# Reading an antibody interface, one swap at a time

A lysine sat at the very end of the target chain, offering a long, positively charged side chain just beyond a run of hydrophobic residues. The target was a conserved domain protein from Enterobacterales, possibly one domain of it, and the binder was an antibody Fv.

Target sequence: MKLIYCKFFKKKMPQLESQPFPGKLGKRIFYEISKEAWNFWIVQQTILINEKNIDVSSKENREFLMKKMEDFFFLK

Starting design: VH: EVQLVQSGAEVKKPGASVKVSCKASGYTFTDDNIHWVRQAPGQGLEWIGGIDPKSGSTVYRRKFQGRVTMTADTSTSTVYMELSSLRSEDTAVYYCARATEEDPLDVWGQGTLVTVSS VL: DVQVTQSPSSLSASVGDRVTITCRSSQSLKRLQEYYTYSWYLHKPGKAPQLLIYEASNRASGVPDRFSGSGSGTDFTLTISSLQPEDFATYYCMQSLGPLYTFGQGTKVEIK

The two are predicted to dock like this:
Amino acid sequence: MKLIYCKFFKKKMPQLESQPFPGKLGKRIFYEISKEAWNFWIVQQTILINEKNIDVSSKENREFLMKKMEDFFFLK
Amino acid sequence: EVQLVQSGAEVKKPGASVKVSCKASGYTFTDDNIHWVRQAPGQGLEWIGGIDPKSGSTVYRRKFQGRVTMTADTSTSTVYMELSSLRSEDTAVYYCARATEEDPLDVWGQGTLVTVSS
Amino acid sequence: DVQVTQSPSSLSASVGDRVTITCRSSQSLKRLQEYYTYSWYLHKPGKAPQLLIYEASNRASGVPDRFSGSGSGTDFTLTISSLQPEDFATYYCMQSLGPLYTFGQGTKVEIK
């Protein structure tokens, strides 16, 4: 189990086991966001999708969710 | 001296929008976040959300997601909070406050009264 | 959403009294409790709130040493060791989880 400095919780915490999705943001999350922060976001994202009736088949909505994820993790 | 100076009071009708400004001075505007907190009459403090002025990134309390938009103008060191689809329960004093890495909400603006009435 | 409850909701006290206010989180995910931090604010009518305590126990700049904070996990306490005339106000705890903030409902400290 590798520890990283989690930018969300601002503590050294266990890293994700693998990069969660391809690309620059997925790589940044792998190195800068802890497993606990990732799991917390997944719960928050599910709640957001359900409360706002977000259709995830829509490209615009997927881009919105990706932007909200990035904002959530990396707000200074 | 770090200061946050907010725009003046607003009176709005239900269904309208309000945009409150918060001008920062006395520190490097892009170094710290700005959060918004409100207090309705007879109620406690309620967190609305925050913005990182450097990136424009925002986080909102879920109950406000879809009704609130926060923006920042680095050329004027000013953040804005816009709340739409106003209801009478949105009547409150709205505060902006600075969050540093160490201190959450260490410096507050003077407050802006927003009154929503028919 | 996390609920944060203060106790008591109000109290009456005299100058010189020791005052204790507690703050408790309802938290739905026990494994996250070690990542919560707490701060305390003083709020008087017509004025902006003022930061008193951050990270559970650190006094903000200019805050008198009669104010102290303590606690861990889901239970946090603000103590005013000897209440002064300027301390009659409403006090709020605020829980932080990363950039997410939740205020308690407030505790009004009134003059007896």

All the structures and outcomes here were predicted by computer, and none was measured in a laboratory. Residues are numbered sequentially along each chain, and the antibody's are marked heavy or light.

At the start, the heavy chain met that lysine, target K76, and its neighbor L75, while the light chain lay against target F8, F9, F40 and F72. Each trial was compared with the incumbent, the best design up to that point.

## Heavy N33→S

With heavy N33→S, predicted binding was greatly reduced. The asparagine, in CDR-H1, had made a hydrogen bond to the backbone of target K76. Serine is shorter and may have been unable to reach, but the variant could not be placed reliably on the target, so this remained an inference.

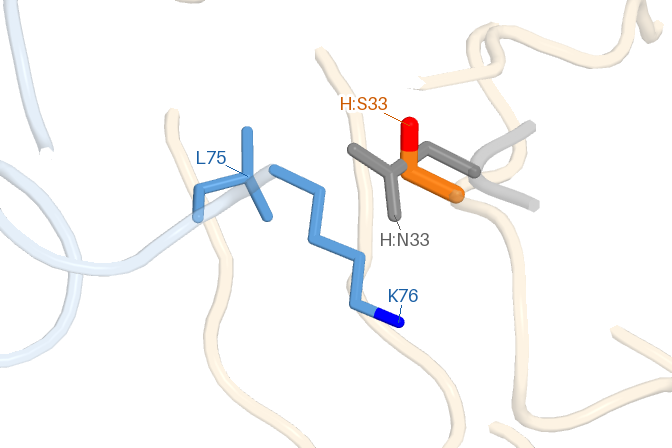
Heavy N33→S is shown by target L75 and K76, with the old side chain gray, the new one orange and the target's residues blue. Throughout, dashed lines are the polar contacts of just the one model drawn; the discussion ignores those that don't recur across predictions.

## Heavy N33→D

Heavy N33→D ranked lower than the incumbent. Aspartate has nearly the shape of asparagine, but it is charged and lacks the amide group that donates hydrogen bonds. That may have cost the bond to the target K76 backbone, although the modelled complex was too uncertain to tell.

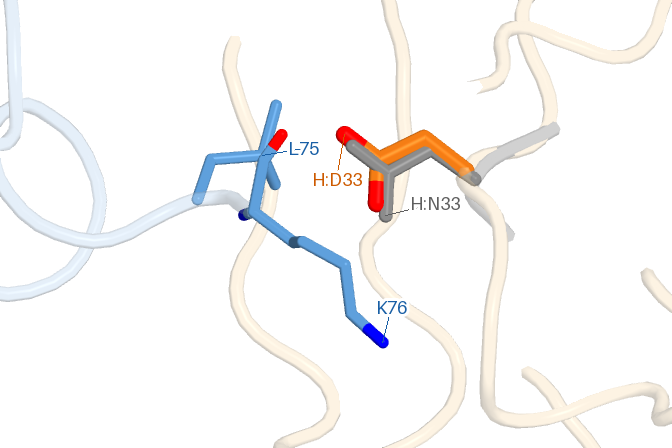
Heavy N33→D is overlaid on the earlier design's pose, near target L75 and K76.

## Heavy D31→Q

The swap heavy D31→Q left predicted binding essentially unchanged and was not kept. At this CDR-H1 position, aspartate and glutamine both only grazed target K76, so there was probably little to gain or lose.

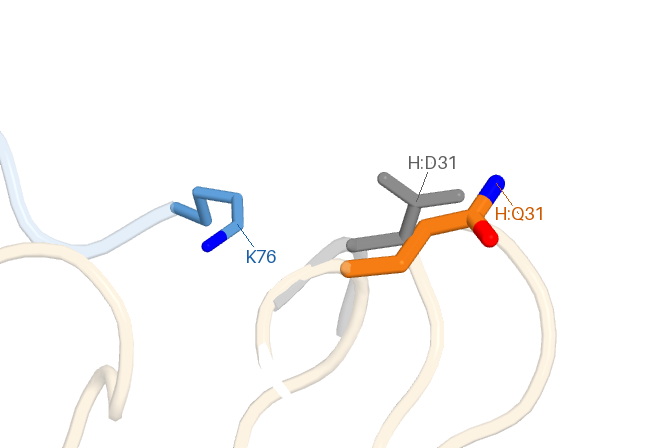
Heavy D31→Q appears with target K76.

## Heavy V59→W

The heavy V59→W variant was predicted to bind far more weakly. Valine, in CDR-H2, had rested against target L75 in a compact hydrophobic pairing. The large tryptophan ring plausibly crowded that spot, though no dependable arrangement emerged to show it.

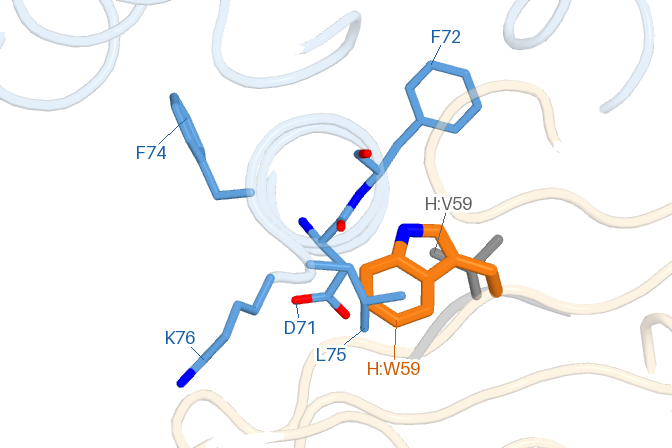
Heavy V59→W is laid onto the earlier pose, among target D71, F72, F74, L75 and K76.

## Heavy D52→G

Predicted affinity was lower after heavy D52→G. This CDR-H2 aspartate had lain against target L75 and K76. Glycine has no side chain to fill that space and can also loosen a loop. Either effect could have mattered, but the variant's placement was uncertain.

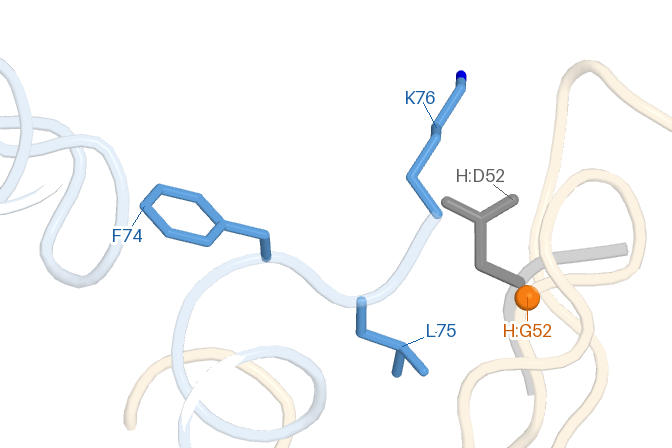
Heavy D52→G is drawn beside target F74, L75 and K76.

## Light G98→W

Light G98→W reduced predicted binding. The glycine, in CDR-L3, had only brushed target F8, but it sat between light L97 and P99, both in contact with the target's aromatic rings. Tryptophan may have disturbed that stretch of loop, though its own contacts could not be established.

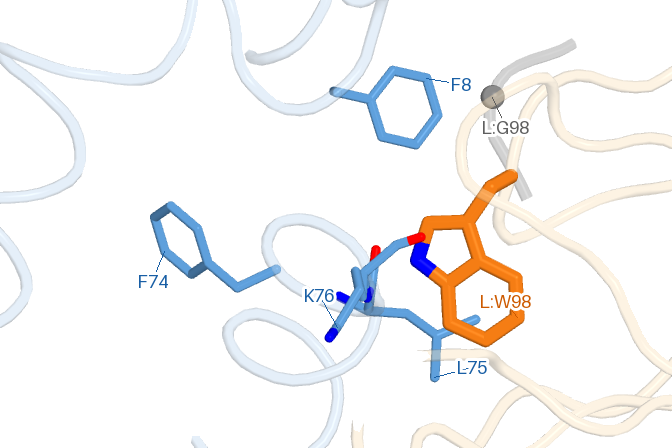
Light G98→W is superimposed on the earlier pose, with target F8, F74, L75 and K76.

## Heavy N33→L

Heavy N33→L ranked lower, leaving the starting design as the incumbent. Leucine is close to asparagine in size, but its side chain cannot hydrogen bond to the target K76 backbone, and again the complex was poorly defined. Taken together, serine, aspartate and leucine suggested that this position needed both the reach and the chemistry of the amide.

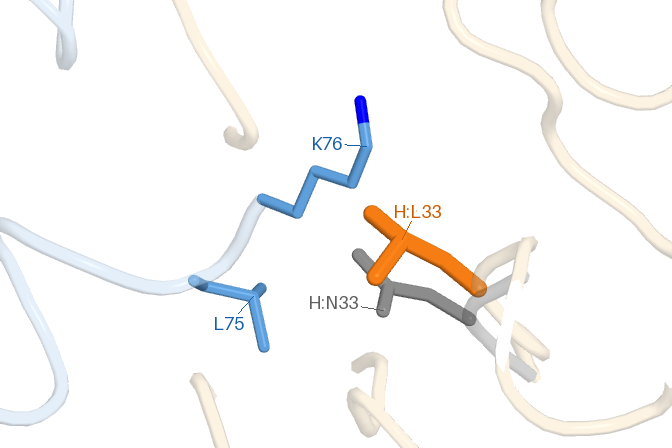
Heavy N33→L is seen next to target L75 and K76.

## Heavy S57→R

With heavy S57→R, predicted affinity was far higher, and the variant became the incumbent. The CDR-H2 serine had touched and hydrogen bonded to target D71 alone. Arginine formed salt bridges with both E70 and D71 of the target and also lay against its F74 and L75.

Arginine has a charged tip on a long, partly hydrophobic stem, which suits acids set beside nonpolar residues. It also came near the positive charges of target R28 and K67, but the gains apparently outweighed any repulsion.

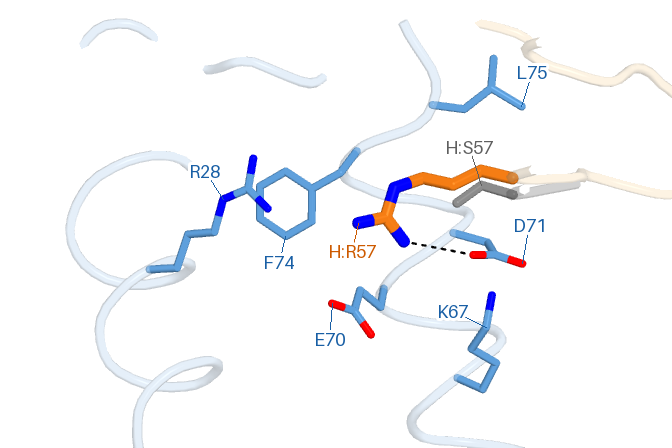
Heavy S57→R is shown among target R28, K67, E70, D71, F74 and L75.

## Heavy D103→I

Predicted binding held about level with heavy D103→I, so the incumbent stayed. Neither residue at this CDR-H3 position engaged the target consistently. Elsewhere, heavy T58 gained a hydrogen bond to target K68 and light L32 met target F9, without evident benefit.

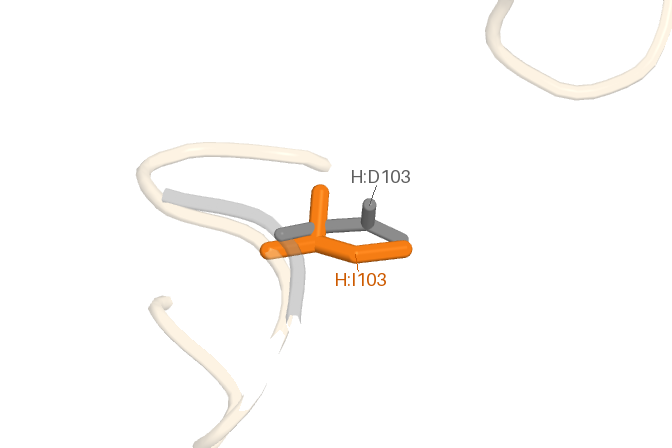
Heavy D103→I is shown with no target residue near enough to draw.

## Heavy K54→E

Heavy K54→E improved predicted binding and was carried forward. The CDR-H2 lysine had made only glancing contact with target K76, another positive residue, whereas glutamate formed a salt bridge with it. The gain could have come from adding an attraction, from removing a repulsion, or from both.

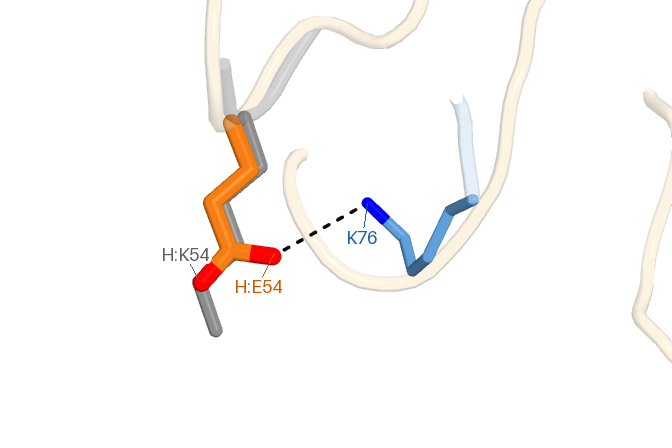
Heavy K54→E appears alongside target K76.

## Light Y36→A

The light Y36→A variant was predicted to bind more tightly and took over as the incumbent. Neither tyrosine nor alanine at this CDR-L1 position kept up any contact with the target, and the neighboring light Y35 lost its packing against target K11. The smaller residue may have let the loop settle differently, but the contacts did not explain the gain.

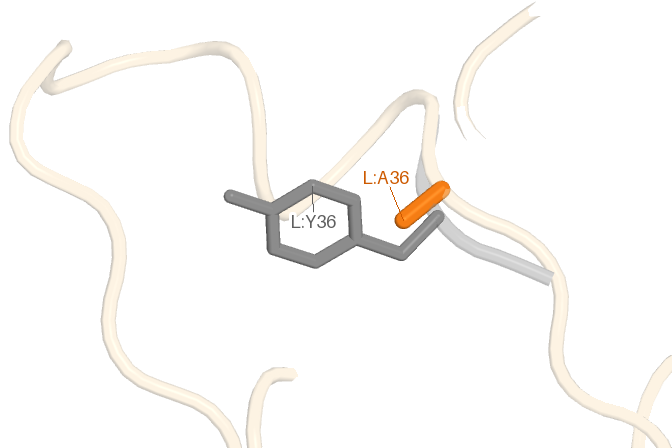
Light Y36→A is drawn with no target residue in close range.

## Light R31→D

Light R31→D ranked about level with the incumbent and was set aside. The CDR-L1 arginine had leaned on target E36 and formed a salt bridge with it, while aspartate found no lasting partner. Light Y35 regained its contact with target K11. Either that compensated, or the bridge had been worth little.

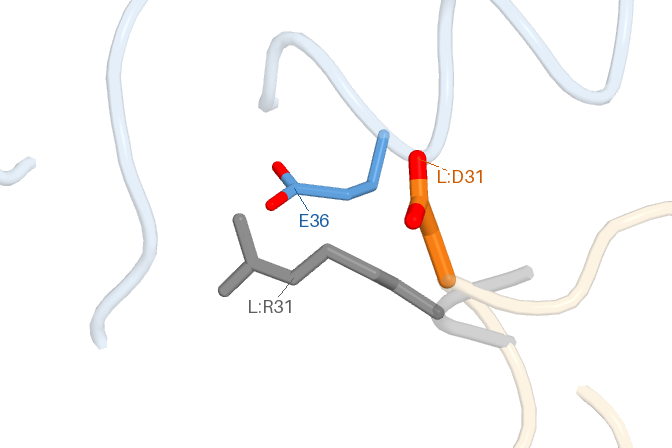
Light R31→D is pictured with target E36.

## Heavy E54→S

After heavy E54→S, predicted affinity was about the same, and glutamate was retained. Serine gave up the salt bridge and scarcely reached target K76, but heavy N33 and the backbone of heavy D31 gained hydrogen bonds to that lysine, and light Y35 again met target K11. Since a neutral residue served about as well, the earlier gain here may have come mostly from removing the positive charge.

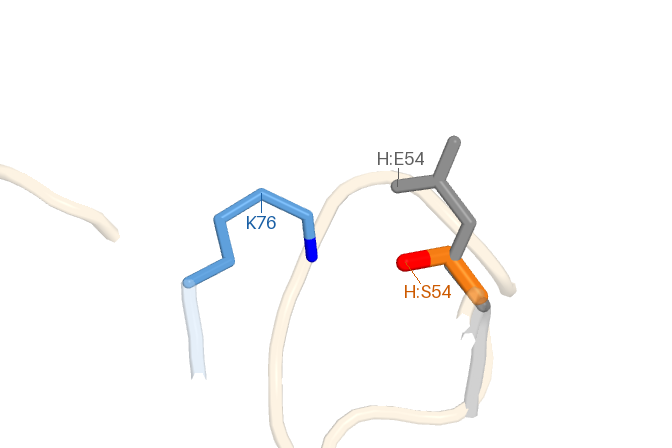
Heavy E54→S is shown near target K76.

## Heavy E101→D

Heavy E101→D made no appreciable difference to predicted binding and was not adopted. The CDR-H3 glutamate had skimmed target Y5 and K10, and the shorter aspartate formed a salt bridge with K10. Heavy R62 also added a backbone hydrogen bond to target K52, and light Y35 touched target K11. Polar groups must shed water to pair up, which may be why the extra bonds brought no net gain.

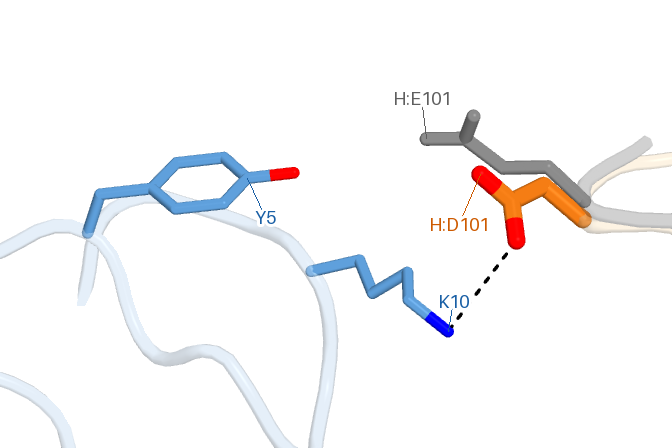
Heavy E101→D is drawn with target Y5 and K10.

## Heavy R57→E

Heavy R57→E ranked far lower than the incumbent. Glutamate still lay against target D71, F74 and L75, and even hydrogen bonded to the L75 backbone. However, the salt bridges to target E70 and D71 gave way to negative charge facing negative charge, the likely cause of the drop. New contacts from heavy N33 to target K76 and heavy T58 to target K68 did not make up for it.

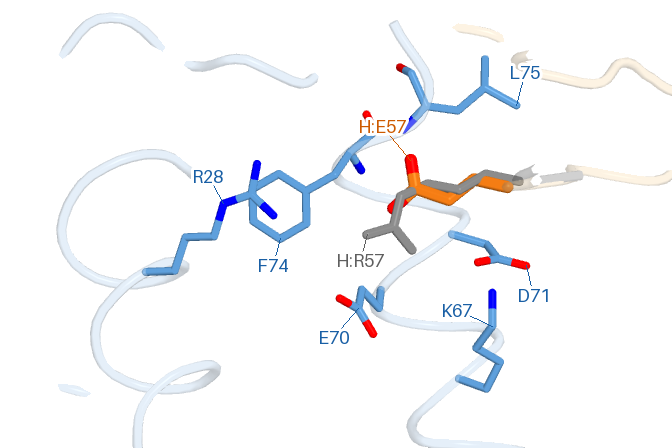
Heavy R57→E appears amid target R28, K67, E70, D71, F74 and L75.

## Heavy D52→F

Predicted binding was sharply reduced by heavy D52→F. In the incumbent, the aspartate nestled against target L75 and K76, holding the lysine by a salt bridge and a hydrogen bond to its backbone. Phenylalanine's ring can make neither bond, and the variant had no trustworthy placement. Since glycine had also fared poorly, the acid itself probably mattered, with bulk perhaps adding a penalty.

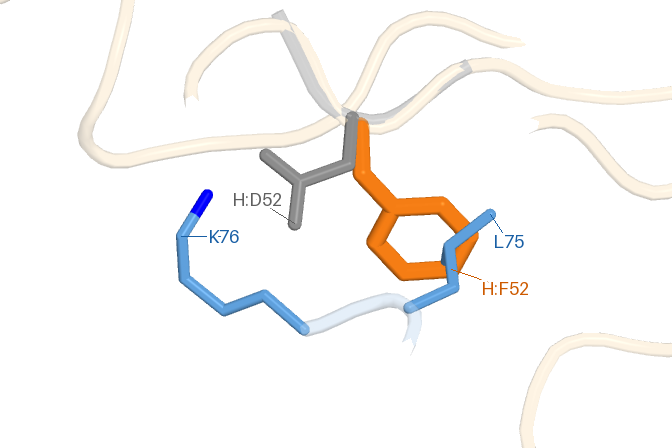
Heavy D52→F is overlaid on the earlier pose, by target L75 and K76.

## Light L97→M

With light L97→M, predicted binding was effectively unchanged, and leucine stayed. Both side chains packed from CDR-L3 against target F9 and F40, and light Y35 picked up target K11. These aromatic rings seemed to accept either medium-sized hydrophobic partner.

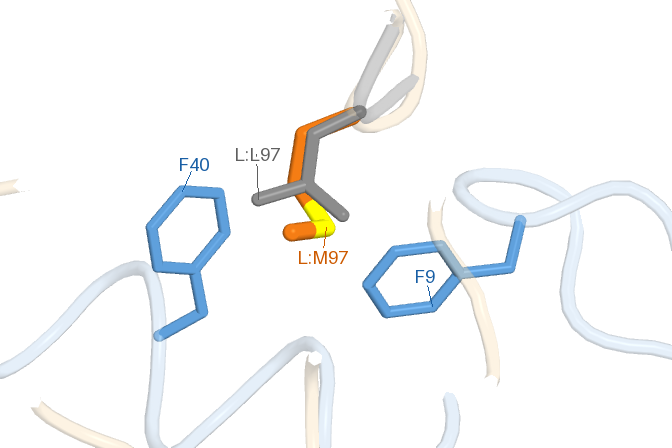
Light L97→M is seen with target F9 and F40.

## Heavy R57→Q

The heavy R57→Q variant was predicted to bind more weakly. Glutamine touched and hydrogen bonded to target D71, much as serine had, but lost the salt bridges and the packing against target E70, F74 and L75. Arginine led, neutral residues trailed and glutamate fell far behind it, which pointed to a preference for a long, positive side chain.

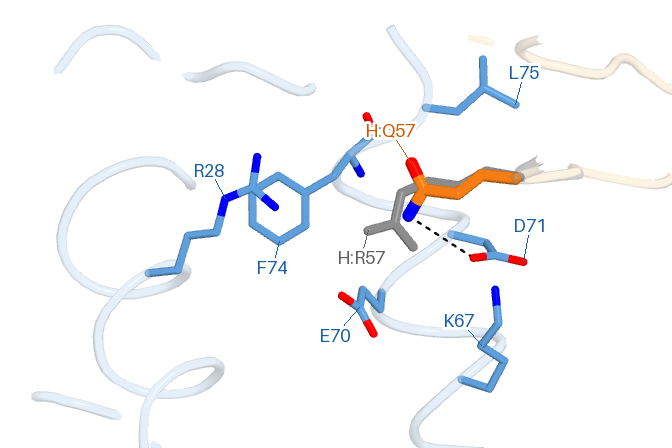
Heavy R57→Q is shown with target R28, K67, E70, D71, F74 and L75.

## Heavy K54→E/heavy S57→R/light Y36→A

The best design overall carried heavy K54→E/heavy S57→R/light Y36→A. It ranked far higher than the start, and its interface was predicted with confidence.

Final design: VH: EVQLVQSGAEVKKPGASVKVSCKASGYTFTDDNIHWVRQAPGQGLEWIGGIDPESGRTVYRRKFQGRVTMTADTSTSTVYMELSSLRSEDTAVYYCARATEEDPLDVWGQGTLVTVSS VL: DVQVTQSPSSLSASVGDRVTITCRSSQSLKRLQEYATYSWYLHKPGKAPQLLIYEASNRASGVPDRFSGSGSGTDFTLTISSLQPEDFATYYCMQSLGPLYTFGQGTKVEIK

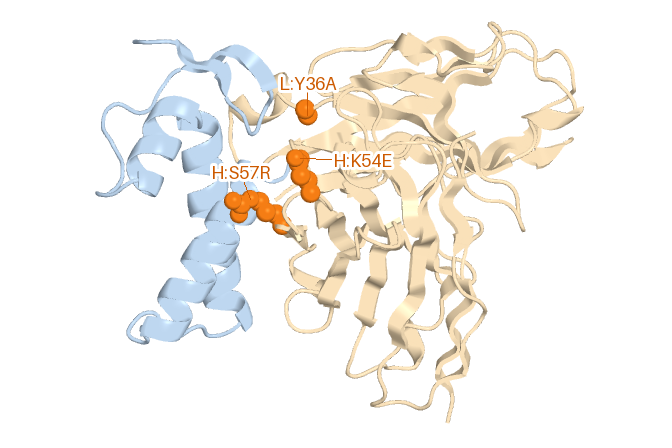
The whole final complex is shown with the target pale blue, the binder pale orange and the side chains that differ from the start as orange spheres.

## What this target wanted from a binder

The predictions favored a close hold on the end of the target chain. That meant arginine at heavy 57 for target E70 and D71, asparagine at heavy 33 and aspartate at heavy 52 for target K76, and a compact valine at heavy 59 for target L75. At heavy 54, glutamate ranked above lysine, and serine did about as well as glutamate.

In the modelled complex, light L29, L32, Y35, L97, P99 and L100 covered the target's aromatic patch. Of these, only light 97 was varied, and it accepted leucine or methionine. Alanine was favored over tyrosine at light 36 for reasons that stayed unclear, while salt bridges at light 31 and heavy 101 appeared optional.

The predictions argued against an acid or a neutral polar residue at heavy 57, against giving up the amide at heavy 33 or the acid at heavy 52, and against large aromatic rings at heavy 52, heavy 59 or light 98.